# Editing a minibinder against a Solimonas DUF3718 domain-containing protein

Target sequence: MRYLLALAAIAACPAYADTPSTSVSPQHLQQAATLAGDYRQCLQDTLGDRYINVGSRDPLQLAAEVEKSCETRLTPVNQYLSTMGYTQPVVTQTVVELKAMADGAAIAYVHRMPRYRF

Starting binder sequence: MSEEEKELLEELKRIFLRVVEEYGRDNILPAFFRVFKYLEEKGLGELFTEEMWEKFIDEVIDYFEEKE

Predicted complex (target, then binder):
Amino acid sequence: MRYLLALAAIAACPAYADTPSTSVSPQHLQQAATLAGDYRQCLQDTLGDRYINVGSRDPLQLAAEVEKSCETRLTPVNQYLSTMGYTQPVVTQTVVELKAMADGAAIAYVHRMPRYRF
Amino acid sequence: MSEEEKELLEELKRIFLRVVEEYGRDNILPAFFRVFKYLEEKGLGELFTEEMWEKFIDEVIDYFEEKE
Repeated sequence: MRYLLALAAIAACPAYADTPSTSVSPQHLQQAATLAGDYRQCLQDTLGDRYINVGSRDPLQLAAEVEKSCETRLTPVNQYLSTMGYTQPVVTQTVVELKAMADGAAIAYVHRMPRYRF
Repeated sequence: MSEEEKELLEELKRIFLRVVEEYGRDNILPAFFRVFKYLEEKGLGELFTEEMWEKFIDEVIDYFEEKE
């Protein structure tokens, strides 16, 4: 089970090949995914803290605030891929993919959906 | 995927995109939150397998893919 466990596996493990970032070498994608782990961790920590401390606030607005508070953690991912020589369209698309995976993984983690534990 | 899984995927995509329209393409975390909340509310977590997750993420990525 690869993507769901995705919490770490976006960063580390998955063996699927059908992503828009296929123009990035596997080694560079792996490092970029590791760097995106800081963003994912920021989301998880911040969501967890706010759920504990706020009770029943508007959860969609809370999620938007958390995302904004963590988004600069994606800057190292962009910088790494640019430094490796990838073009702007490739860098942008790869960062979008890694962000989407991290966003989904962080939410799945916070909701503790049992069917995704593996 | 089964027909049930295909129907769920389409519903999740629709929910996701509706929230993205409200919060913007830069703020998709709320859309994920709503998708998982929907699964919880409907008791559909058993249908949302690893394969479904991967397909759903692929569709999210496709939504953001730039035209070249």

The site on the Solimonas DUF3718 domain-containing protein was largely helical. The 68-residue minibinder laid its second helix between target segments P59–E67 and A100–H111, where nonpolar side chains surrounded the acidic E67 and D103. Its third helix extended toward target Q93, V96 and E97.

All structures and outcomes were computed rather than measured, so every statement about binding is a prediction. Each variant was made from the best design so far, called the reference, and compared with it. Edited positions always belong to the binder.

## 1. Position 30

The first edit was P to S at position 30, where the proline rested against target L60, A63 and A64. The variant ranked far worse and was dropped. It could not be placed reliably on the target, perhaps because a small polar serine was a poor substitute for the rigid ring on this nonpolar patch.

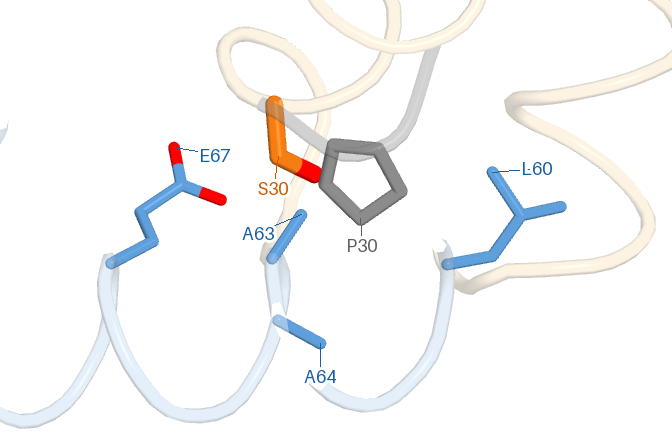
P to S at position 30, overlaid on the reference pose, with the old side chain gray, the new one orange and target L60, A63, A64 and E67 blue. In every panel, a dashed line is a polar contact in that particular model; the text counts only contacts that most of the models share.

## 2. Position 29

Binder L29 nestled among target L43, L47, A63, V66, E67, D103 and I107, and its backbone hydrogen-bonded to E67. For L to R at position 29, the predicted effect was strongly negative. No dependable binding mode emerged. Despite the nearby acids, the pocket probably could not house a long, charged side chain.

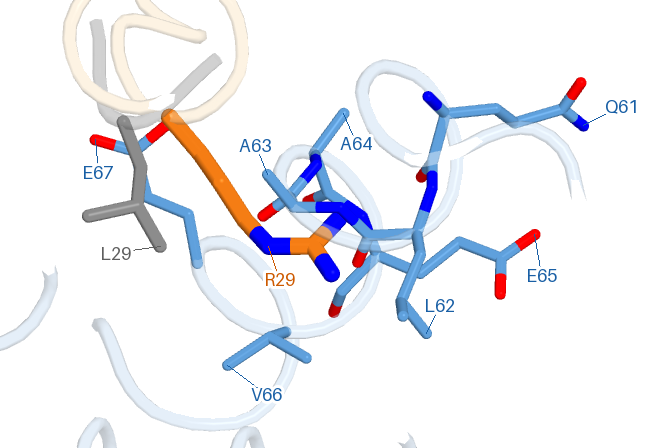
L to R at position 29, overlaid on the reference pose beside target A63, V66 and E67.

## 3. Position 29

The edit L to I at position 29 exchanged the same pocket-filling leucine for its isomer. This was predicted to be harmful, and the binder's placement became uncertain. Hydrophobicity alone seemed insufficient: isoleucine branches closer to the backbone and may have fitted the pocket less well.

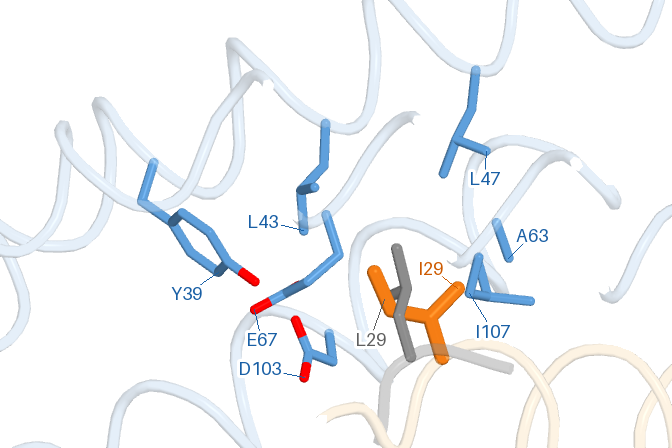
L to I at position 29, with target L43, L47, A63 and I107.

## 4. Positions 45 and 48

Two loop edits came together, G to E at position 45 and F to M at position 48. The glycine backbone had hydrogen-bonded to target R115, whereas the phenylalanine had no consistent partner on the target. The pair ranked worse and yielded no trustworthy complex. Either edit might have disturbed the shape of the loop.

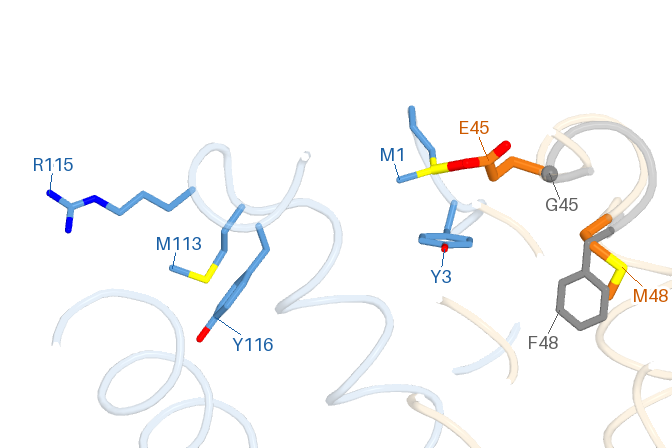
G to E at position 45 and F to M at position 48, with target Y3, M113, R115 and Y116.

## 5. Position 57

In the third helix, I to N at position 57 replaced a residue that only grazed target A100 and M101. The predicted effect was very negative, with no well-defined pose. Such light contacts did not explain the loss; the isoleucine may instead have supported the binder's own core.

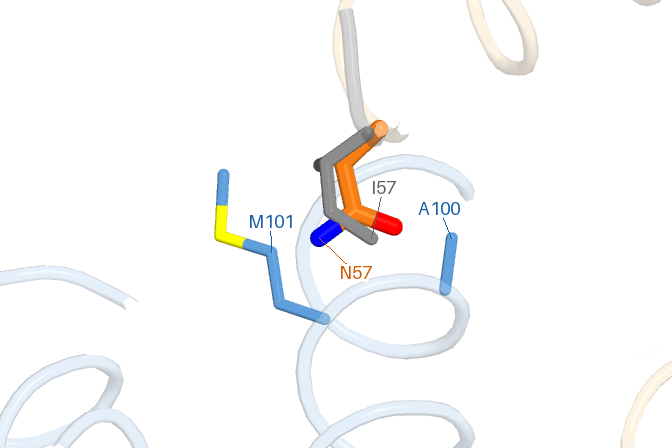
I to N at position 57, overlaid on the reference pose near target A100 and M101.

## 6. Positions 29, 54 and 61

This variant combined L to E at position 29, E to D at position 54 and I to T at position 61. Binder L29 had filled the nonpolar pocket, E54 had made no lasting contact, and I61 had touched target P20 and E97. It ranked far worse and could not be positioned with confidence. A charge in the pocket was the likeliest cause, although the other edits may have contributed.

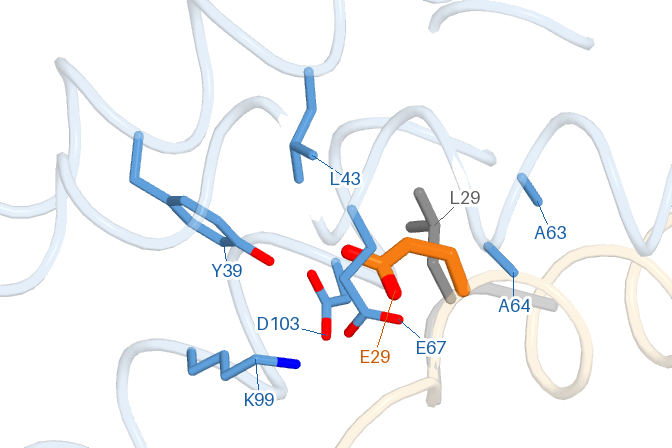
L to E at position 29, overlaid on the reference pose among target L43, A63, E67 and D103.

## 7. Position 27

The edit N to H at position 27 altered a loop residue that brushed target A64 and E67. It was predicted to be harmful. The histidine packed against and hydrogen-bonded to target E67, and binder F33 reached target A63, but binder P30 and F33 both lost target L60. The new bond apparently did not repay the lost nonpolar packing.

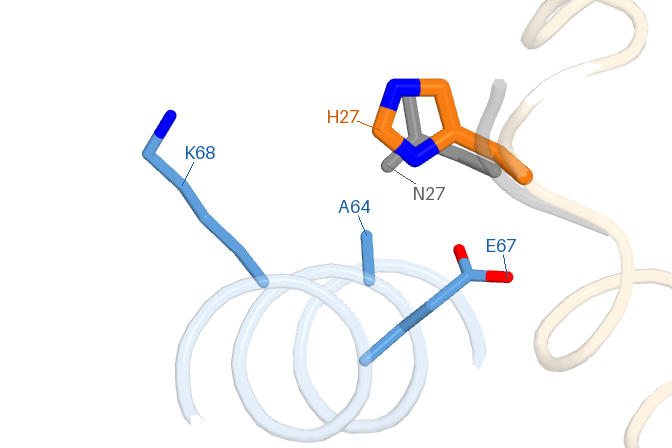
N to H at position 27, with target A64, E67 and K68.

## 8. Position 61

Binder I61 lay against target P20 and E97. With I to M at position 61, the design ranked worse. The methionine met target A100 instead, and although contacts appeared elsewhere, the backbones of binder I28 and L29 lost their hydrogen bonds to target E67. The edit may thus have loosened the anchoring of the second helix.

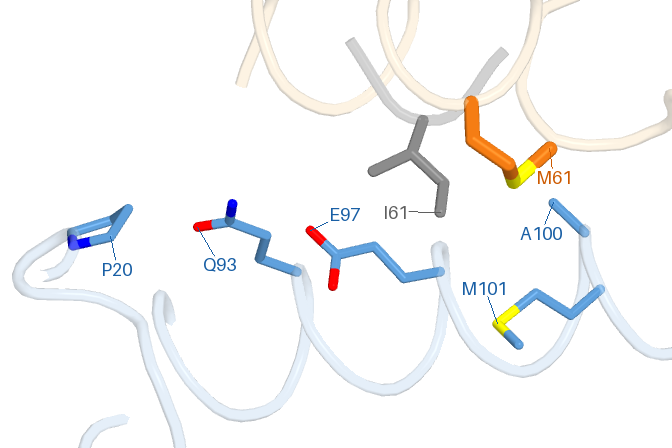
I to M at position 61, with target P20, E97, A100 and M101.

## 9. Positions 46 and 49

The loop received E to I at position 46 and T to S at position 49. The glutamate had leaned on target R115, while the threonine had no regular target contact. The predicted effect was negative, so the starting design remained the reference. The pose was unresolved, but removing an acid beside an arginine was one plausible cost.

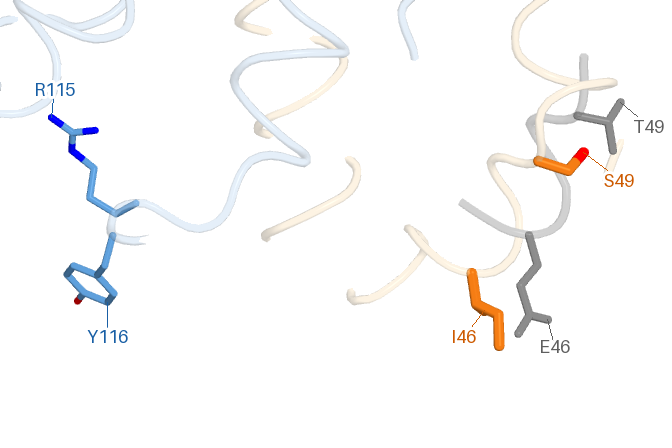
E to I at position 46 and T to S at position 49, with target R115 and Y116.

## 10. Position 65

The edit E to R at position 65 reversed the charge of a third-helix residue that touched target Q93. The variant ranked far better and became the reference. The arginine formed a salt bridge with target E97, packed against P20 and hydrogen-bonded to the backbone of T19 and P20. The pose shifted, and binder W53 traded target Y3 for packing on I107 and A108 and a hydrogen bond to the G104 backbone. Turning likely repulsion from E97 into attraction probably drove the gain.

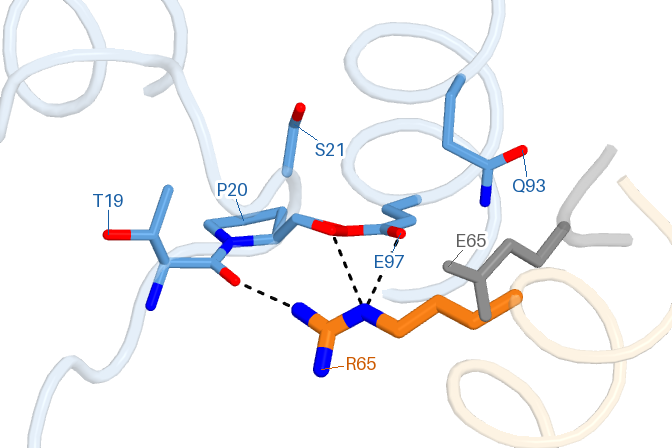
E to R at position 65, with target T19, P20, Q93 and E97.

## 11. Positions 27, 30 and 64

The edits were N to S at position 27, P to V at position 30 and F to L at position 64. On the target, the asparagine had skimmed A64 and E67, the proline had covered L60, A63 and A64, and the phenylalanine had met V96. Together they were predicted to be harmful. In a shifted pose, the serine grazed E67, and the leucine kept V96 while its backbone bonded to Q93. The valine missed L60, and binder Y23 lost target L60 and A64. Uncovering that patch may have outweighed the new hydrogen bonds.

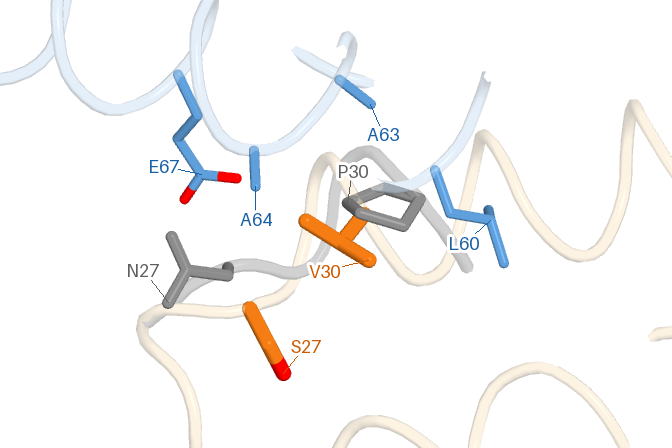
P to V at position 30 and N to S at position 27, with target L60, A63, A64 and E67.

## 12. Positions 50, 60 and 61

The third helix took E to D at position 50, V to F at position 60 and I to L at position 61. The glutamate had no stable contact in the reference, the valine just reached target A100, and the isoleucine touched target E97 and M101. The predicted effect was strongly negative. The new residues met target R2, A100 and E97, respectively, but the binder moved and its W53 lost both the bond to target G104 and the contact with I107. The bulkier phenylalanine or reshaped position 61 may have displaced the helix.

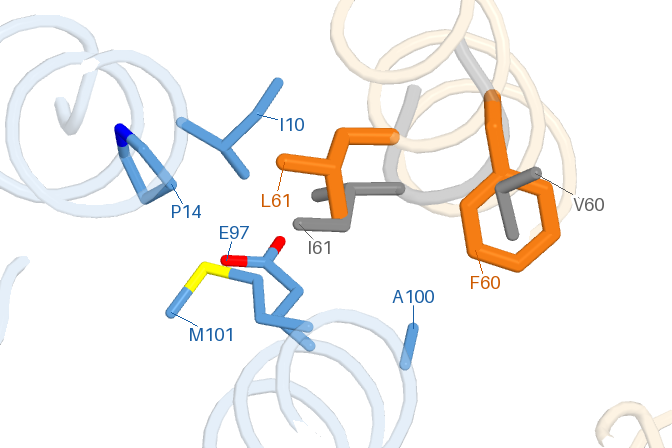
I to L at position 61 and V to F at position 60, with target E97, A100 and M101.

## 13. Position 30

A single edit, P to I at position 30, replaced the ring lying on target L60, A63 and A64. This ranked far worse. Isoleucine retained only A63, the pose moved, and binder I28 lost its backbone bond to target E67. Taken with serine and valine, the result suggested that proline's compact shape and constrained backbone mattered more than nonpolar character alone.

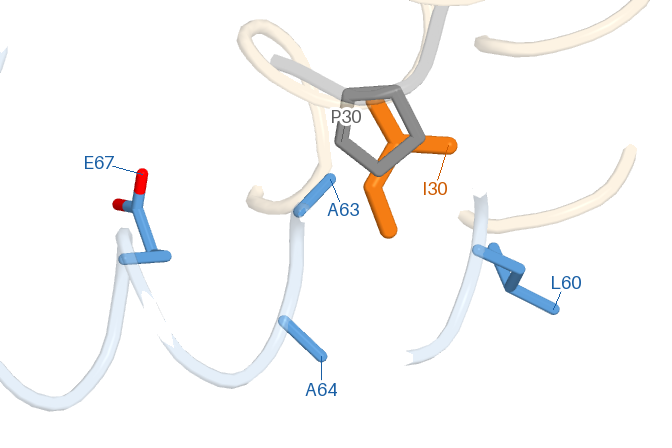
P to I at position 30, with target L60, A63, A64 and E67.

## 14. Positions 28 and 32

Here I to K at position 28 accompanied F to M at position 32. The isoleucine had touched target A100 and bonded through its backbone to E67; the phenylalanine had spanned target A100, D103, G104 and I107. The combination was predicted to be very harmful, and no convincing complex resulted. Losing a flat ring over G104, crowding in a long lysine, or both could have been responsible.

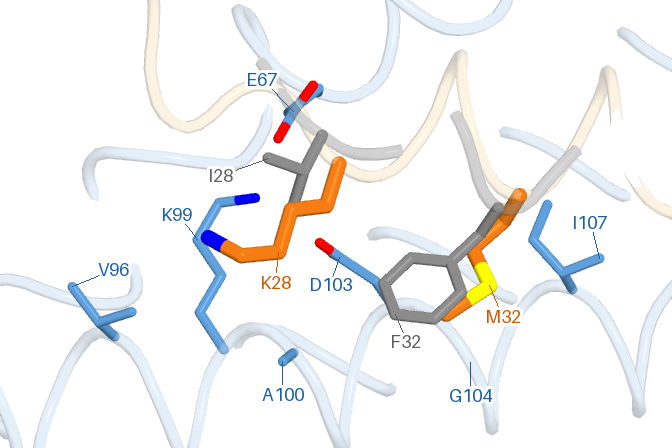
F to M at position 32 and I to K at position 28, with target E67, A100, D103, G104 and I107.

## 15. Positions 30 and 65

The edits P to F at position 30 and R to I at position 65 replaced the proline on target L60, A63 and A64 and the arginine engaging target T19, P20 and E97. The design ranked far worse. In an altered pose, the phenylalanine lay on target P59 and L60, while the isoleucine touched Q93 and E97 without the salt bridge or hydrogen bonds. Given the earlier single edits at these positions, both probably hurt.

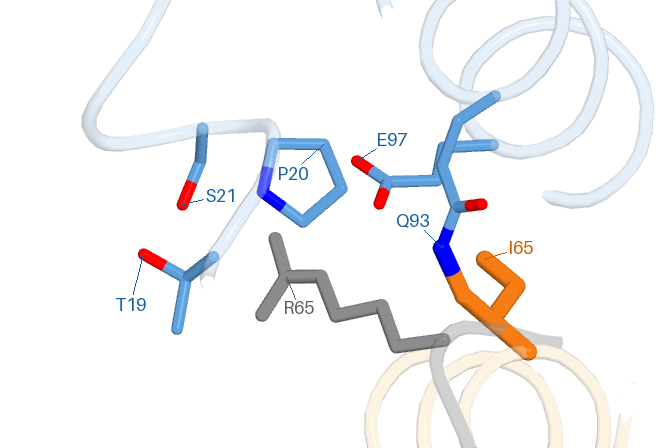
R to I at position 65, with target T19, P20, Q93 and E97.

## 16. Positions 36 and 53

Two aromatic residues changed: F to Y at position 36, which had touched target I107 and H111, and W to F at position 53, which had covered target G104, I107 and A108 and bonded to the G104 backbone. The predicted effect was positive, and both edits were carried forward. The tyrosine added A108 to the old contacts, while the phenylalanine kept G104 and A108 but gave up I107 and the hydrogen bond. The rings may have shared this surface more comfortably, though the contacts did not clearly explain the gain.

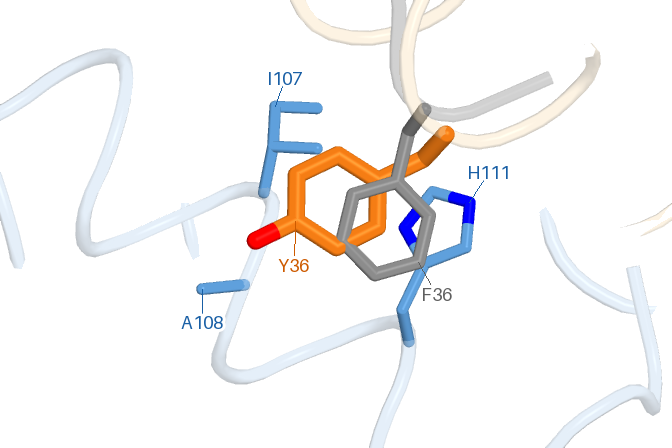
F to Y at position 36, with target I107, A108 and H111.

## 17. Positions 28, 40 and 64

This variant carried I to S at position 28, E to D at position 40 and F to L at position 64. On the target, the isoleucine had touched A100 and D103 with a backbone bond to E67, the glutamate had grazed F118, and the phenylalanine had covered V96 and A100. The set was predicted to be helpful and became the reference.

The serine kept the E67 bond and engaged target D103 through both side chain and backbone. The aspartate hydrogen-bonded to target H111, and the leucine kept V96 and gained a backbone bond to Q93. Better pairing of polar groups was a plausible reason, but no edit could be credited alone, and the same leucine had appeared in variant 11, which ranked worse.

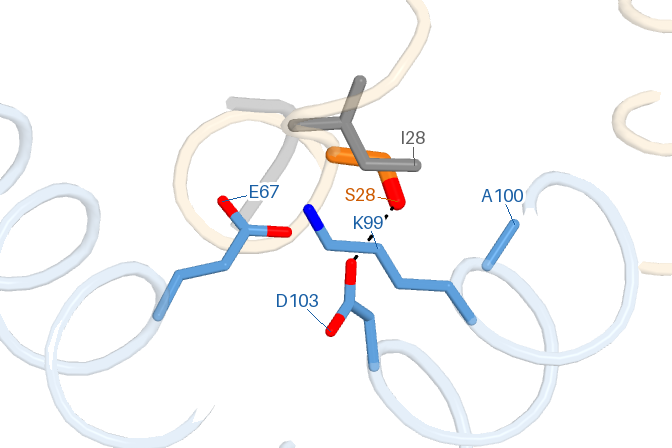
I to S at position 28, with target E67, K99, A100 and D103.

## 18. Positions 23 and 29

The edit Y to H at position 23 came with L to F at position 29. The tyrosine had rested on target L60 and A64, and the leucine had filled its pocket with backbone bonds to target E67 and D103. The variant ranked far worse and was not kept. The histidine made no persistent contact, the phenylalanine lost target L47 and the E67 bond, and binder S28 lost its backbone bonds to both acids. An oversized ring may have pried up the helix, compounding the loss of the tyrosine's packing.

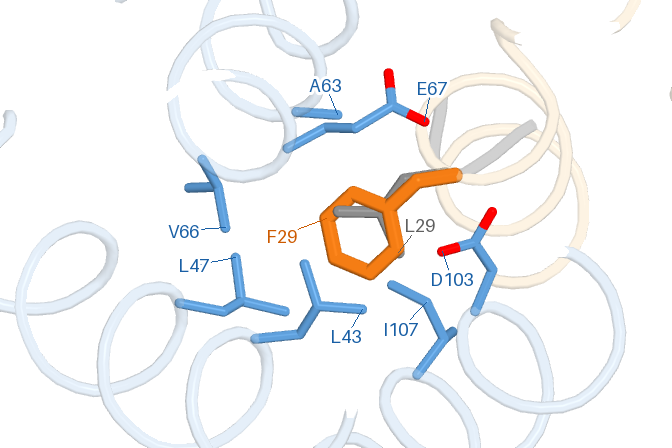
L to F at position 29, with target L43, L47, E67, D103 and I107.

## The resulting design

Variant 17 was the best overall and ranked far better than the start. It carried E to R at position 65, F to Y at position 36, W to F at position 53, I to S at position 28, E to D at position 40 and F to L at position 64. Its interface was predicted with confidence.

Final binder sequence: MSEEEKELLEELKRIFLRVVEEYGRDNSLPAFFRVYKYLDEKGLGELFTEEMFEKFIDEVIDYLREKE

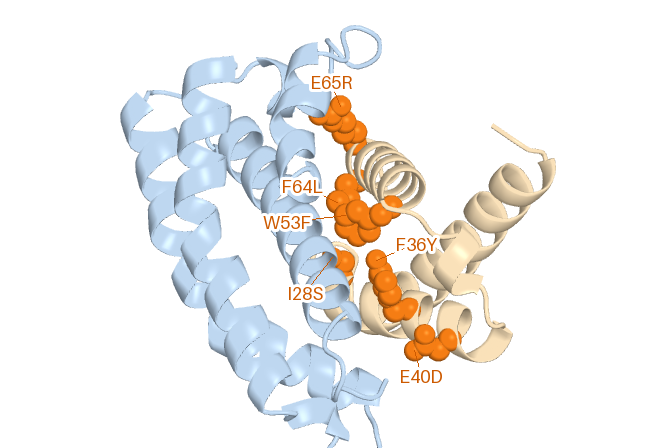
The final complex, with the target pale blue, the binder pale orange and side chains that differ from the start as orange spheres.

## What the target wanted from a binder

The predictions favored a closely fitted nonpolar center on the binder's second helix. Leucine at position 29 suited the pocket lined by target L43, L47, V66 and I107, while proline at 30 and tyrosine at 23 covered the patch around target L60 and A64. Aromatic rings at binder positions 32, 33, 36 and 53 lay around target G104, I107 and A108, although position 33 was never edited.

Around that center, the predictions favored complementary polar groups. The clearest case was arginine at binder position 65, facing target E97. Serine at 28 beside target D103 and aspartate at 40 beside target H111 were supported only as part of a combination.

They disfavored charge, altered branching or extra bulk at binder position 29, every replacement tried for P30, and replacing the isoleucines at 57 and 61, though some of that evidence came from combined edits. New contacts were not predicted to pay off when they came at the expense of packing on target L60 or backbone hydrogen bonds to target E67.